Designing a small binder for a staphylococcal response regulator

Our target is a LytR/AlgR family response regulator transcription factor from Staphylococcus, or possibly one domain of it.

Target sequence: MKIFICEDDPKQRENMVTIIKNYIMVETIELKRGSNSVYVQYDDIMFFESSTKSHRLIAHLDNRQIEFYGNLKELSQLDDRFFRCHNSFVVNRHNIESIDSKERIVYFKNKEHCYASVRNVKKI

Starting binder, 68 residues: SLKRERDEKLAREIEKALKEYFEEEAKKKKSKKKYSIYSEYEYDDEGNLILTLIYVVDGKKGRKITEV

Predicted complex (target, then binder):
């Protein structure tokens, strides 16, 4: 979701922005992409991964990916559903379809997969 | 899809929150002006819901659109 306001008065715009940010539904995350943001509900996300680009992550949704500025540790602290299963991945437990513990592969409802570390696979 | 249904629900909750705020502000200021808030939305090429929240006073809307 991207959100726009139609209002000419700068003080009224500031008030609207404050309300929108305070009244956004619980379990919604702001994915910051520089000068703009995309608002995504927690359960729209399968997992997060490290980008090859510095300071950036990739959010994996049902049929698309969103690159944004972020930190995997901070994402894993937002909610218990977000678990850091690997140095490069944070999974949404609500969207896991199955786990192959032997190969340490996590399968998601959208048929994507990621990997878990030996240390963390049993803690998912 | 469940994703579209969740996005559209969030859009309605945001519109409702703004309506409640401006109703309370009008009471505090004892304003006689007629105002309304409404939303328009569409989907972009990437599948994002684009929500535009429009504040109207005495039947007139602003011209400036700002991203949140």
């Amino acid at each position: 979701m991207k959100i726009f306001i139609c209002e000419d008065d700068p003080k009224q715009r500031e008030n609207m922005v404050t309300i929108i940010k305070n009244y956004i539904m619980v379990e919604t995350i702001e994915l910051k992409r520089g000068s703009n943001s995309v608002y995504v509900q927690y359960d729209d996300i399968m997992f997060f991964e490290s980008s090859t680009k510095s300071h950036r992550l990739i959010a994996h949704l049902d049929n698309r990916q969103i690159e944004f500025y972020g930190n995997l540790k901070e994402l894993s602290q937002l909610d218990d559903r977000f678990f850091r299963c690997h140095n490069s991945f944070v999974v949404n437990r609500h969207n896991i379809e199955s786990i192959d513990s032997k190969e340490r592969i996590v399968y998601f409802k959208n048929k994507e997969h990621c990997y878990a570390s030996v240390r963390n696979v049993k803690k998912i | 899809s469940l994703k579209r249904e969740r996005d559209e629900k969030l859009a309605r909750e945001i519109e409702k929150a703004l309506k409640e705020y401006f109703e309370e502000e009008a009471k505090k200021k004892k304003s006689k002006k007629k105002y309304s808030i409404y939303s328009e939305y569409e989907y972009d090429d990437e599948g994002n819901l684009i929500l535009t929240l429009i504040y109207v006073v005495d039947g007139k809307k602003g011209r400036k659109i700002t991203e949140v």

The site includes the target's first strand, from Met1 to Cys6, the helix running from Gln12 to Ile24, and a patch around Val38, Gln41, Asp44 and Arg64. All the structures we discuss are computed, and every change in binding is a prediction rather than a measurement.

Round 1. We begin with Y21N and L51I. The binder's helical Tyr21 rests on target Ile19, while its Leu51 pairs backbones with target Lys2 and Phe4. For this binder, the replacements are predicted to be roughly neutral, so we keep the starting design. Asn21 adds a hydrogen bond to target Asn15, and Ile51 meets target Met1 and Ile3. Contacts lost by neighbouring binder residues may offset these gains.

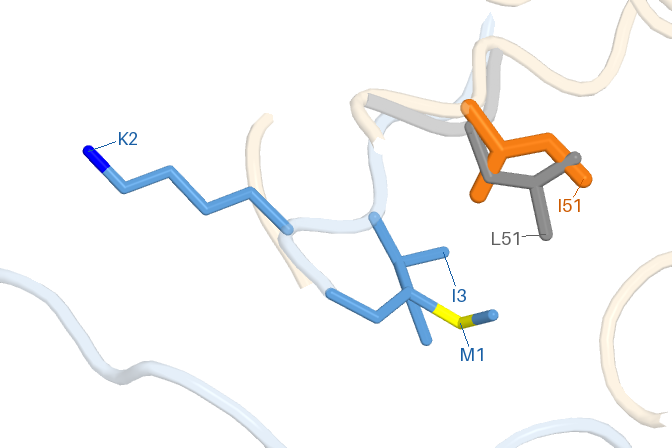
L51I beside target Met1, Lys2 and Ile3, with the old side chain gray, the new one orange and the target's residues blue. The close-ups each come from a single predicted structure, whose polar contacts are dashed; only those that persist from model to model count as bonds in the text.

Round 2. Next come N48E and I65V, both in strands. Asn48 hydrogen-bonds to target Arg64, and Ile65 lies against target Phe4 and Cys6. Relative to the best design so far, predicted binding improves, and both replacements stay. Glu48 forms a salt bridge with Arg64, hydrogen-bonds to the target's Met1 backbone and touches its Val38. Val65 keeps the old contacts, so glutamate's charge and reach are the likelier explanation.

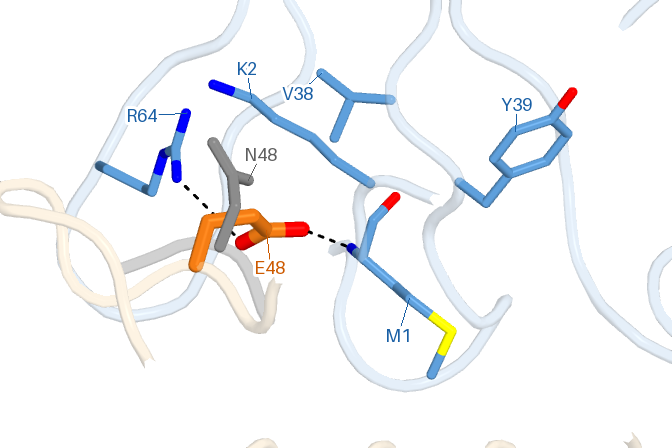
N48E with target Met1, Val38 and Arg64.

Round 3. We try Y21F and L49M. Tyr21 sits on target Ile19; Leu49, in the second strand, touches target Met1 and pairs with the target's Lys2 backbone. Bearing these replacements, the binder is predicted to bind more strongly, and we carry both forward. Phe21 covers target Asn15 as well as Ile19, while Met49 preserves leucine's contacts. A less polar ring may suit this helix surface, though either replacement could be responsible.

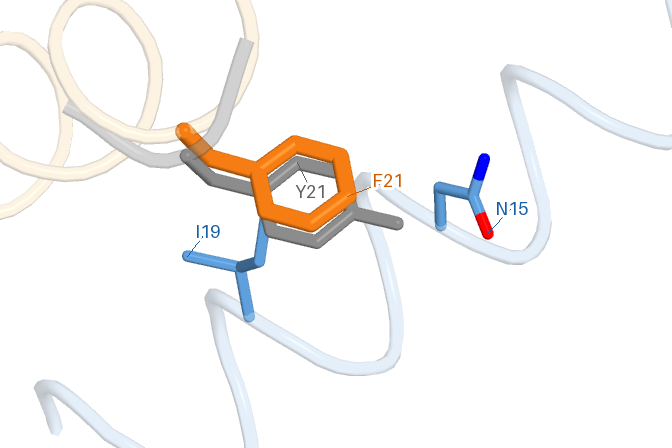
Y21F with target Asn15 and Ile19.

Round 4. Now take L10F and L53V. The binder's helical Leu10 touches target Met1 and Gln41; Leu53 pairs with the target's strand and reaches its Ile20. For this binder, the pair is predicted to hinder binding and is dropped. Phe10 trades Gln41 for target Ile24, and Val53 trades Ile20 for target Met16. Both remain hydrophobic, so the cost may lie in shape.

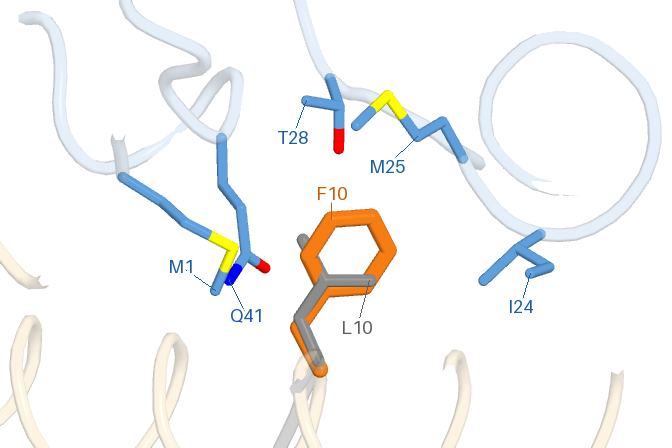
L10F with target Met1, Ile24 and Gln41.

Round 5. Consider E48Y and M49A. Glu48 engages target Met1, Val38 and Arg64, and Met49 lies against Met1. Against the best design so far, predicted binding deteriorates sharply, so neither stays. Tyr48 contacts target Lys2, Val38, Arg64 and Ile66, while the much smaller Ala49 still touches Met1. The ring probably cannot make up for the lost salt bridge and hydrogen bond.

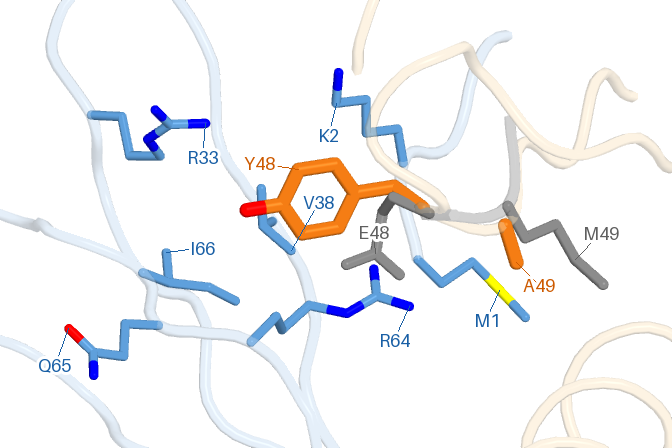
E48Y and M49A with target Met1, Lys2, Val38, Arg64 and Ile66.

Round 6. We turn to L10Y and E48D. Leu10 touches target Met1 and Gln41, and Glu48 spans target Met1, Val38 and Arg64. With these replacements, the binder is expected to bind far less strongly, and we discard them. Tyr10 adds contact with target Met25. The shorter Asp48 keeps the salt bridge but loses Met1 and Val38, suggesting that charge alone is insufficient, although tyrosine's bulk may also cost something.

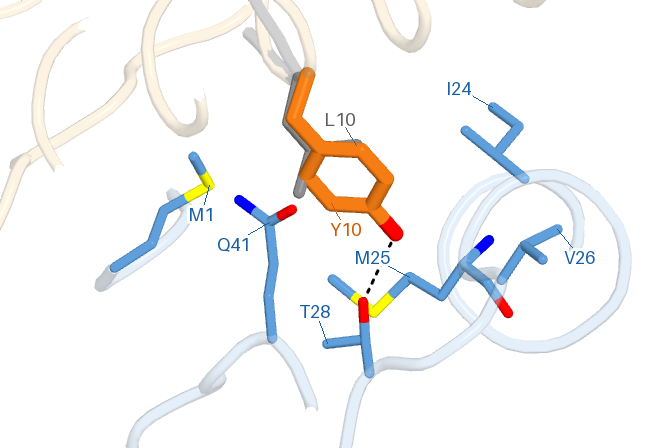
L10Y with target Met1, Met25 and Gln41.

Round 7. Here are L10G and E46Y. Leu10 lies on target Met1 and Gln41, while Glu46, in a binder loop, forms a salt bridge with target Arg64. For this binder, the pair is predicted to hinder binding greatly and is set aside. Gly10 makes no lasting contact, and Tyr46 merely leans on Arg64. Lost packing, a lost charge pair and glycine's tendency to loosen helices could all contribute.

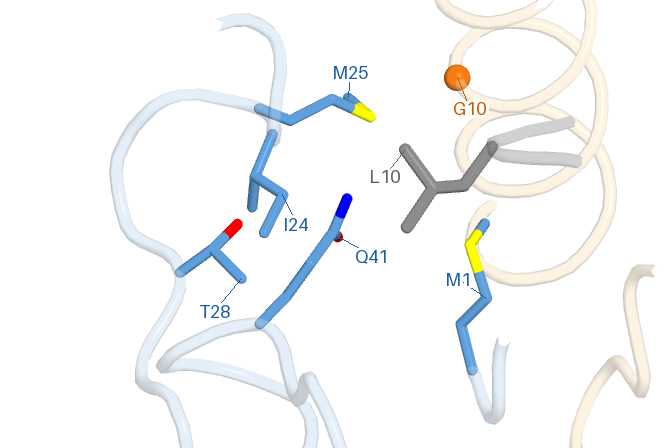
L10G with target Met1 and Gln41.

Round 8. Next are E48N and Y55R. Glu48 holds target Met1, Val38 and Arg64. Tyr55, in the same strand, pairs with target Cys6, touches target Glu7 and Met16, and hydrogen-bonds to target Gln12. Compared with the best design so far, modelled binding deteriorates, so we keep neither. Asn48 only grazes Met1. Arg55 gains a salt bridge with Glu7 but leaves Gln12 and Met16, and that gain apparently does not cover the losses.

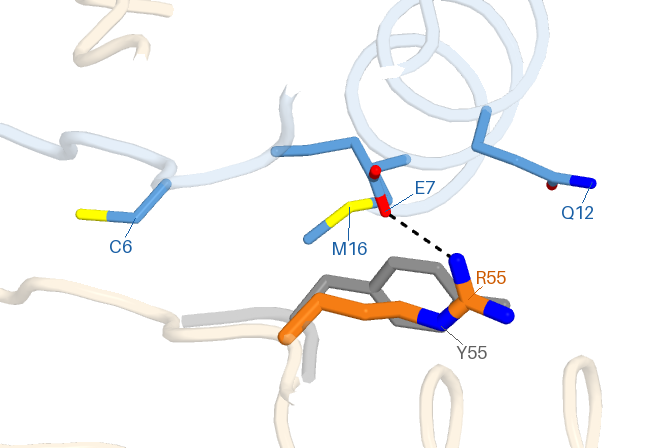
Y55R with target Cys6, Glu7, Gln12 and Met16.

Round 9. We try E48A and I50M. Glu48 reaches target Met1, Val38 and Arg64, and nearby Ile50 rests on target Phe4. Bearing this pair, the binder is predicted to bind much less strongly, and we leave it behind. Met50 still meets Phe4, but Ala48 has no persistent contact, which points to the missing glutamate as the likelier cause.

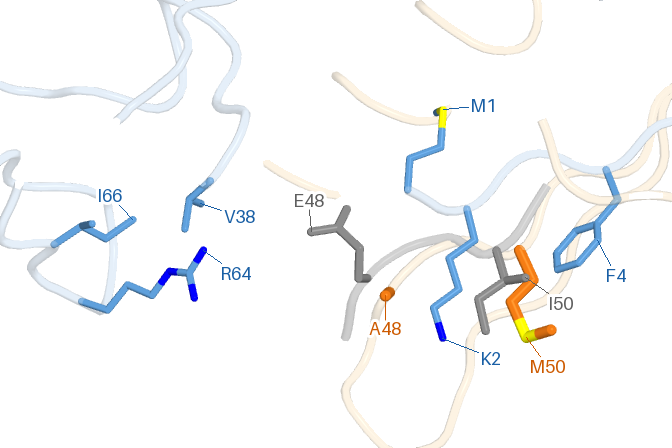
E48A and I50M with target Met1, Phe4, Val38 and Arg64.

Round 10. Now come R63K and E67R. The binder's loop residue Arg63 hydrogen-bonds through its backbone to target Asp8. Glu67, in the third strand, touches target Phe4 and Asn36 and bonds to the target's Ser37 backbone. For this binder, the replacements are predicted to help binding, and both are adopted. Lys63 keeps its bond. Arg67 keeps glutamate's contacts, adds a hydrogen bond to Asn36 and lies against target Lys2. Its reach may outweigh the like charges, though its effect is not isolated.

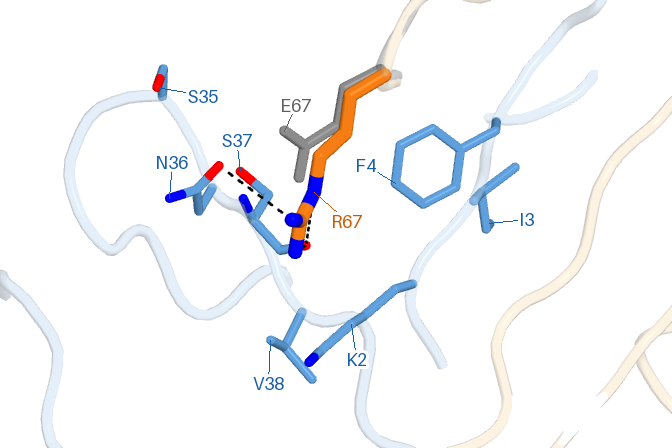
E67R with target Lys2, Phe4, Asn36 and Ser37.

Round 11. Take D7K and E25R, both in the binder's helix. Asp7 touches target Met1 and sits near the like-charged target Asp44; Glu25 has no regular partner. Relative to the best design so far, predicted binding deteriorates markedly, and both are dropped. Lys7 scarcely meets the target, while Arg25 hydrogen-bonds to target Gln12. The binder's Lys3 and Arg6 lose packing, so the helix may sit less well, but the contacts offer no clear explanation.

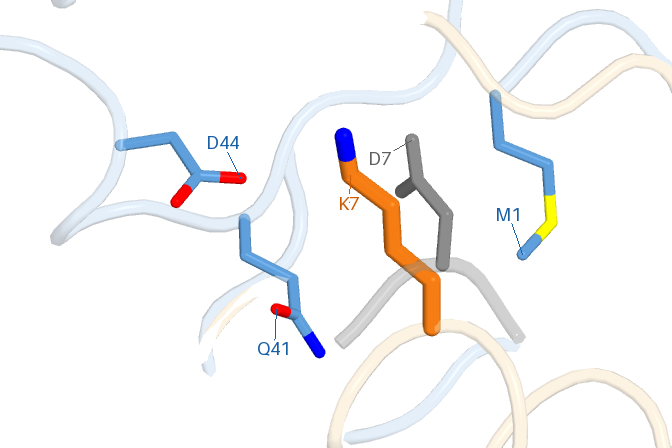
D7K with target Met1, Gln41 and Asp44.

Round 12. Consider E48P and L51R. Glu48 contacts target Met1, Lys2, Val38 and Arg64, while Leu51 touches Met1 and pairs backbones with target Lys2 and Phe4. With these replacements, the binder is expected to bind far more weakly, so neither stays. The pose shifts, Pro48 loses steady contact, and Arg51 sits beside the positive Lys2 without the backbone bonds. Proline's constrained backbone and charge repulsion could each disrupt the strand pairing.

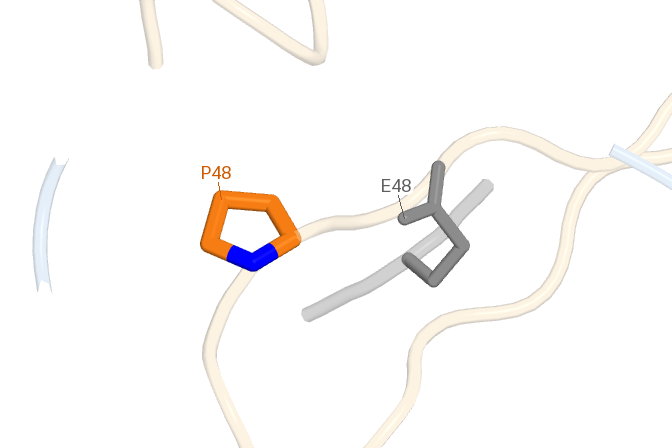
E48P, with the old binder laid onto the new pose and no target residue close enough to draw.

Round 13. We pair F21Y with E48A. Phe21 covers target Asn15 and Ile19, and Glu48 links target Met1 and Arg64. For this binder, the pair is predicted to hinder binding severely and is discarded. Tyr21 keeps its packing and hydrogen-bonds to Asn15, whereas Ala48 just brushes Arg64. As in round 9, losing glutamate seems the main cost.

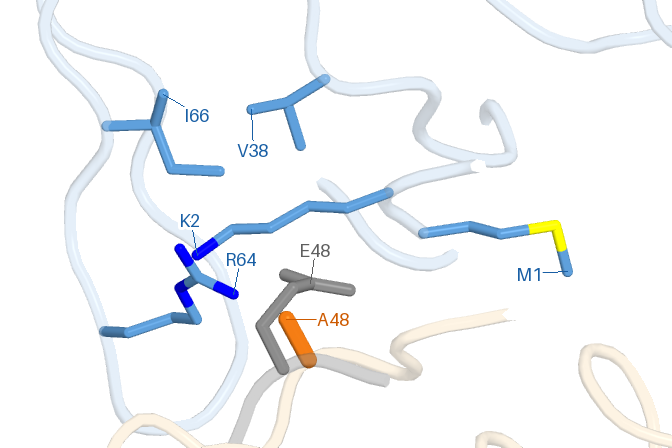
E48A with target Met1, Val38 and Arg64.

Round 14. Next come F21D and R67Q. Phe21 rests on target Asn15 and Ile19; Arg67 contacts target Lys2, Phe4, Asn36 and Ser37. Against the best design so far, computed binding deteriorates, and we keep neither. Asp21 hydrogen-bonds to Asn15 but puts a charge beside the hydrophobic Ile19. Gln67 gives up Lys2 and Asn36. Either change could explain the decline.

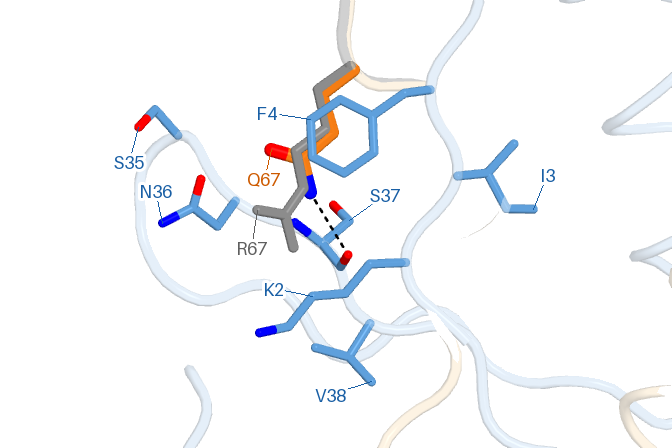
R67Q with target Lys2, Phe4, Asn36 and Ser37.

Round 15. We try R6M and E48M. The binder's helical Arg6 bonds to the backbone at target Gln41, touches target Asp43 and forms a salt bridge with target Asp44. Glu48 forms another with target Arg64. Bearing these replacements, the binder is predicted to bind far less strongly, and both are dropped. Met6 only skims target Thr28, and Met48 touches just target Met1 and Lys2. Uncharged side chains probably cannot stand in for these charge pairs.

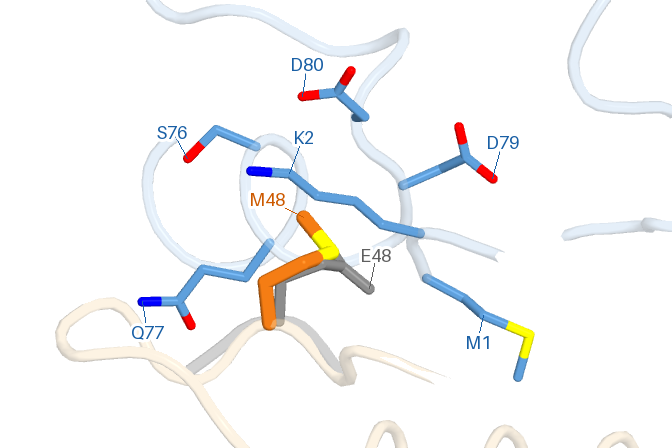
E48M with target Met1 and Lys2, the old binder laid onto the new pose.

Round 16. Take L10D and I50L. Leu10 touches target Met1 and Gln41, and Ile50 lies on target Phe4. For this binder, the pair is predicted to hinder binding greatly and is not kept. Leu50 retains Phe4 and adds target Lys2, while Asp10 leaves its old partners to hydrogen-bond with target Tyr23. Putting a charge in this largely hydrophobic spot is the likelier problem.

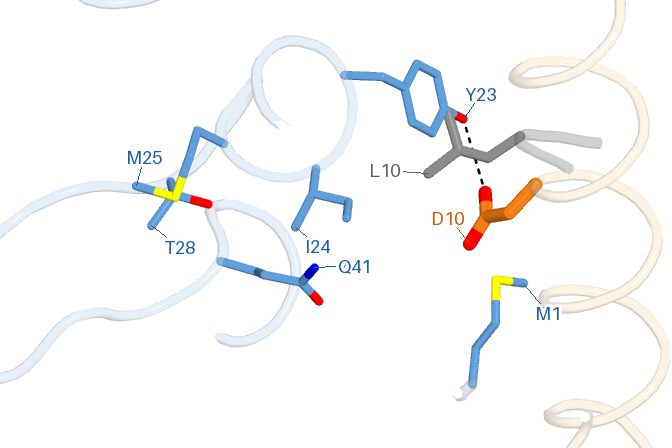
L10D with target Met1, Tyr23 and Gln41.

The best design overall is the one from round 10, carrying Y21F, N48E, L49M, R63K, I65V and E67R. Its modelled interface is confident, and it is predicted to bind far better than the start.

Final binder: SLKRERDEKLAREIEKALKEFFEEEAKKKKSKKKYSIYSEYEYDDEGEMILTLIYVVDGKKGKKVTRV

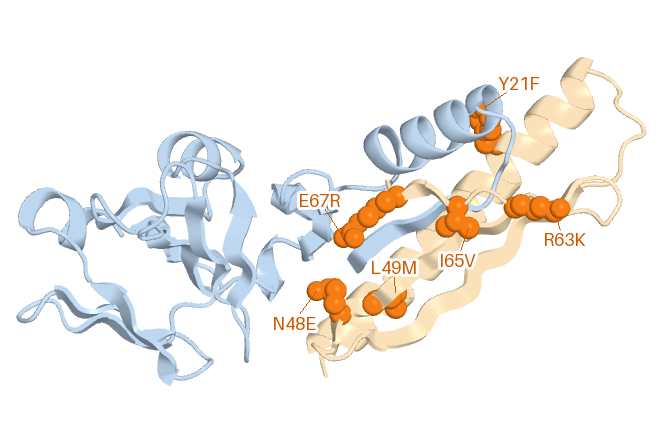
The whole final complex, with the target pale blue, the binder pale orange and the side chains that differ from the start as orange spheres.

So what does this target want? The predictions favor binder strands that pair with the target's backbone from Lys2 to Glu7, through binder positions 49, 51, 53, 55, 64, 66 and 68, with hydrophobic side chains at 50 and 65 against target Phe4. They most consistently favor glutamate at binder position 48, charged for target Arg64 and long enough to reach target Met1 and Val38. At position 10 they favor leucine over rings, glycine or aspartate.

More tentatively, they favor phenylalanine at binder position 21 over target Ile19, arginine at 67 beside target Asn36, and arginine at 6 facing target Asp44. They argue against disturbing the strand pairing, trading away salt bridges for packing, and placing charges on hydrophobic surfaces. Since replacements always came in pairs, each single-position preference remains an inference.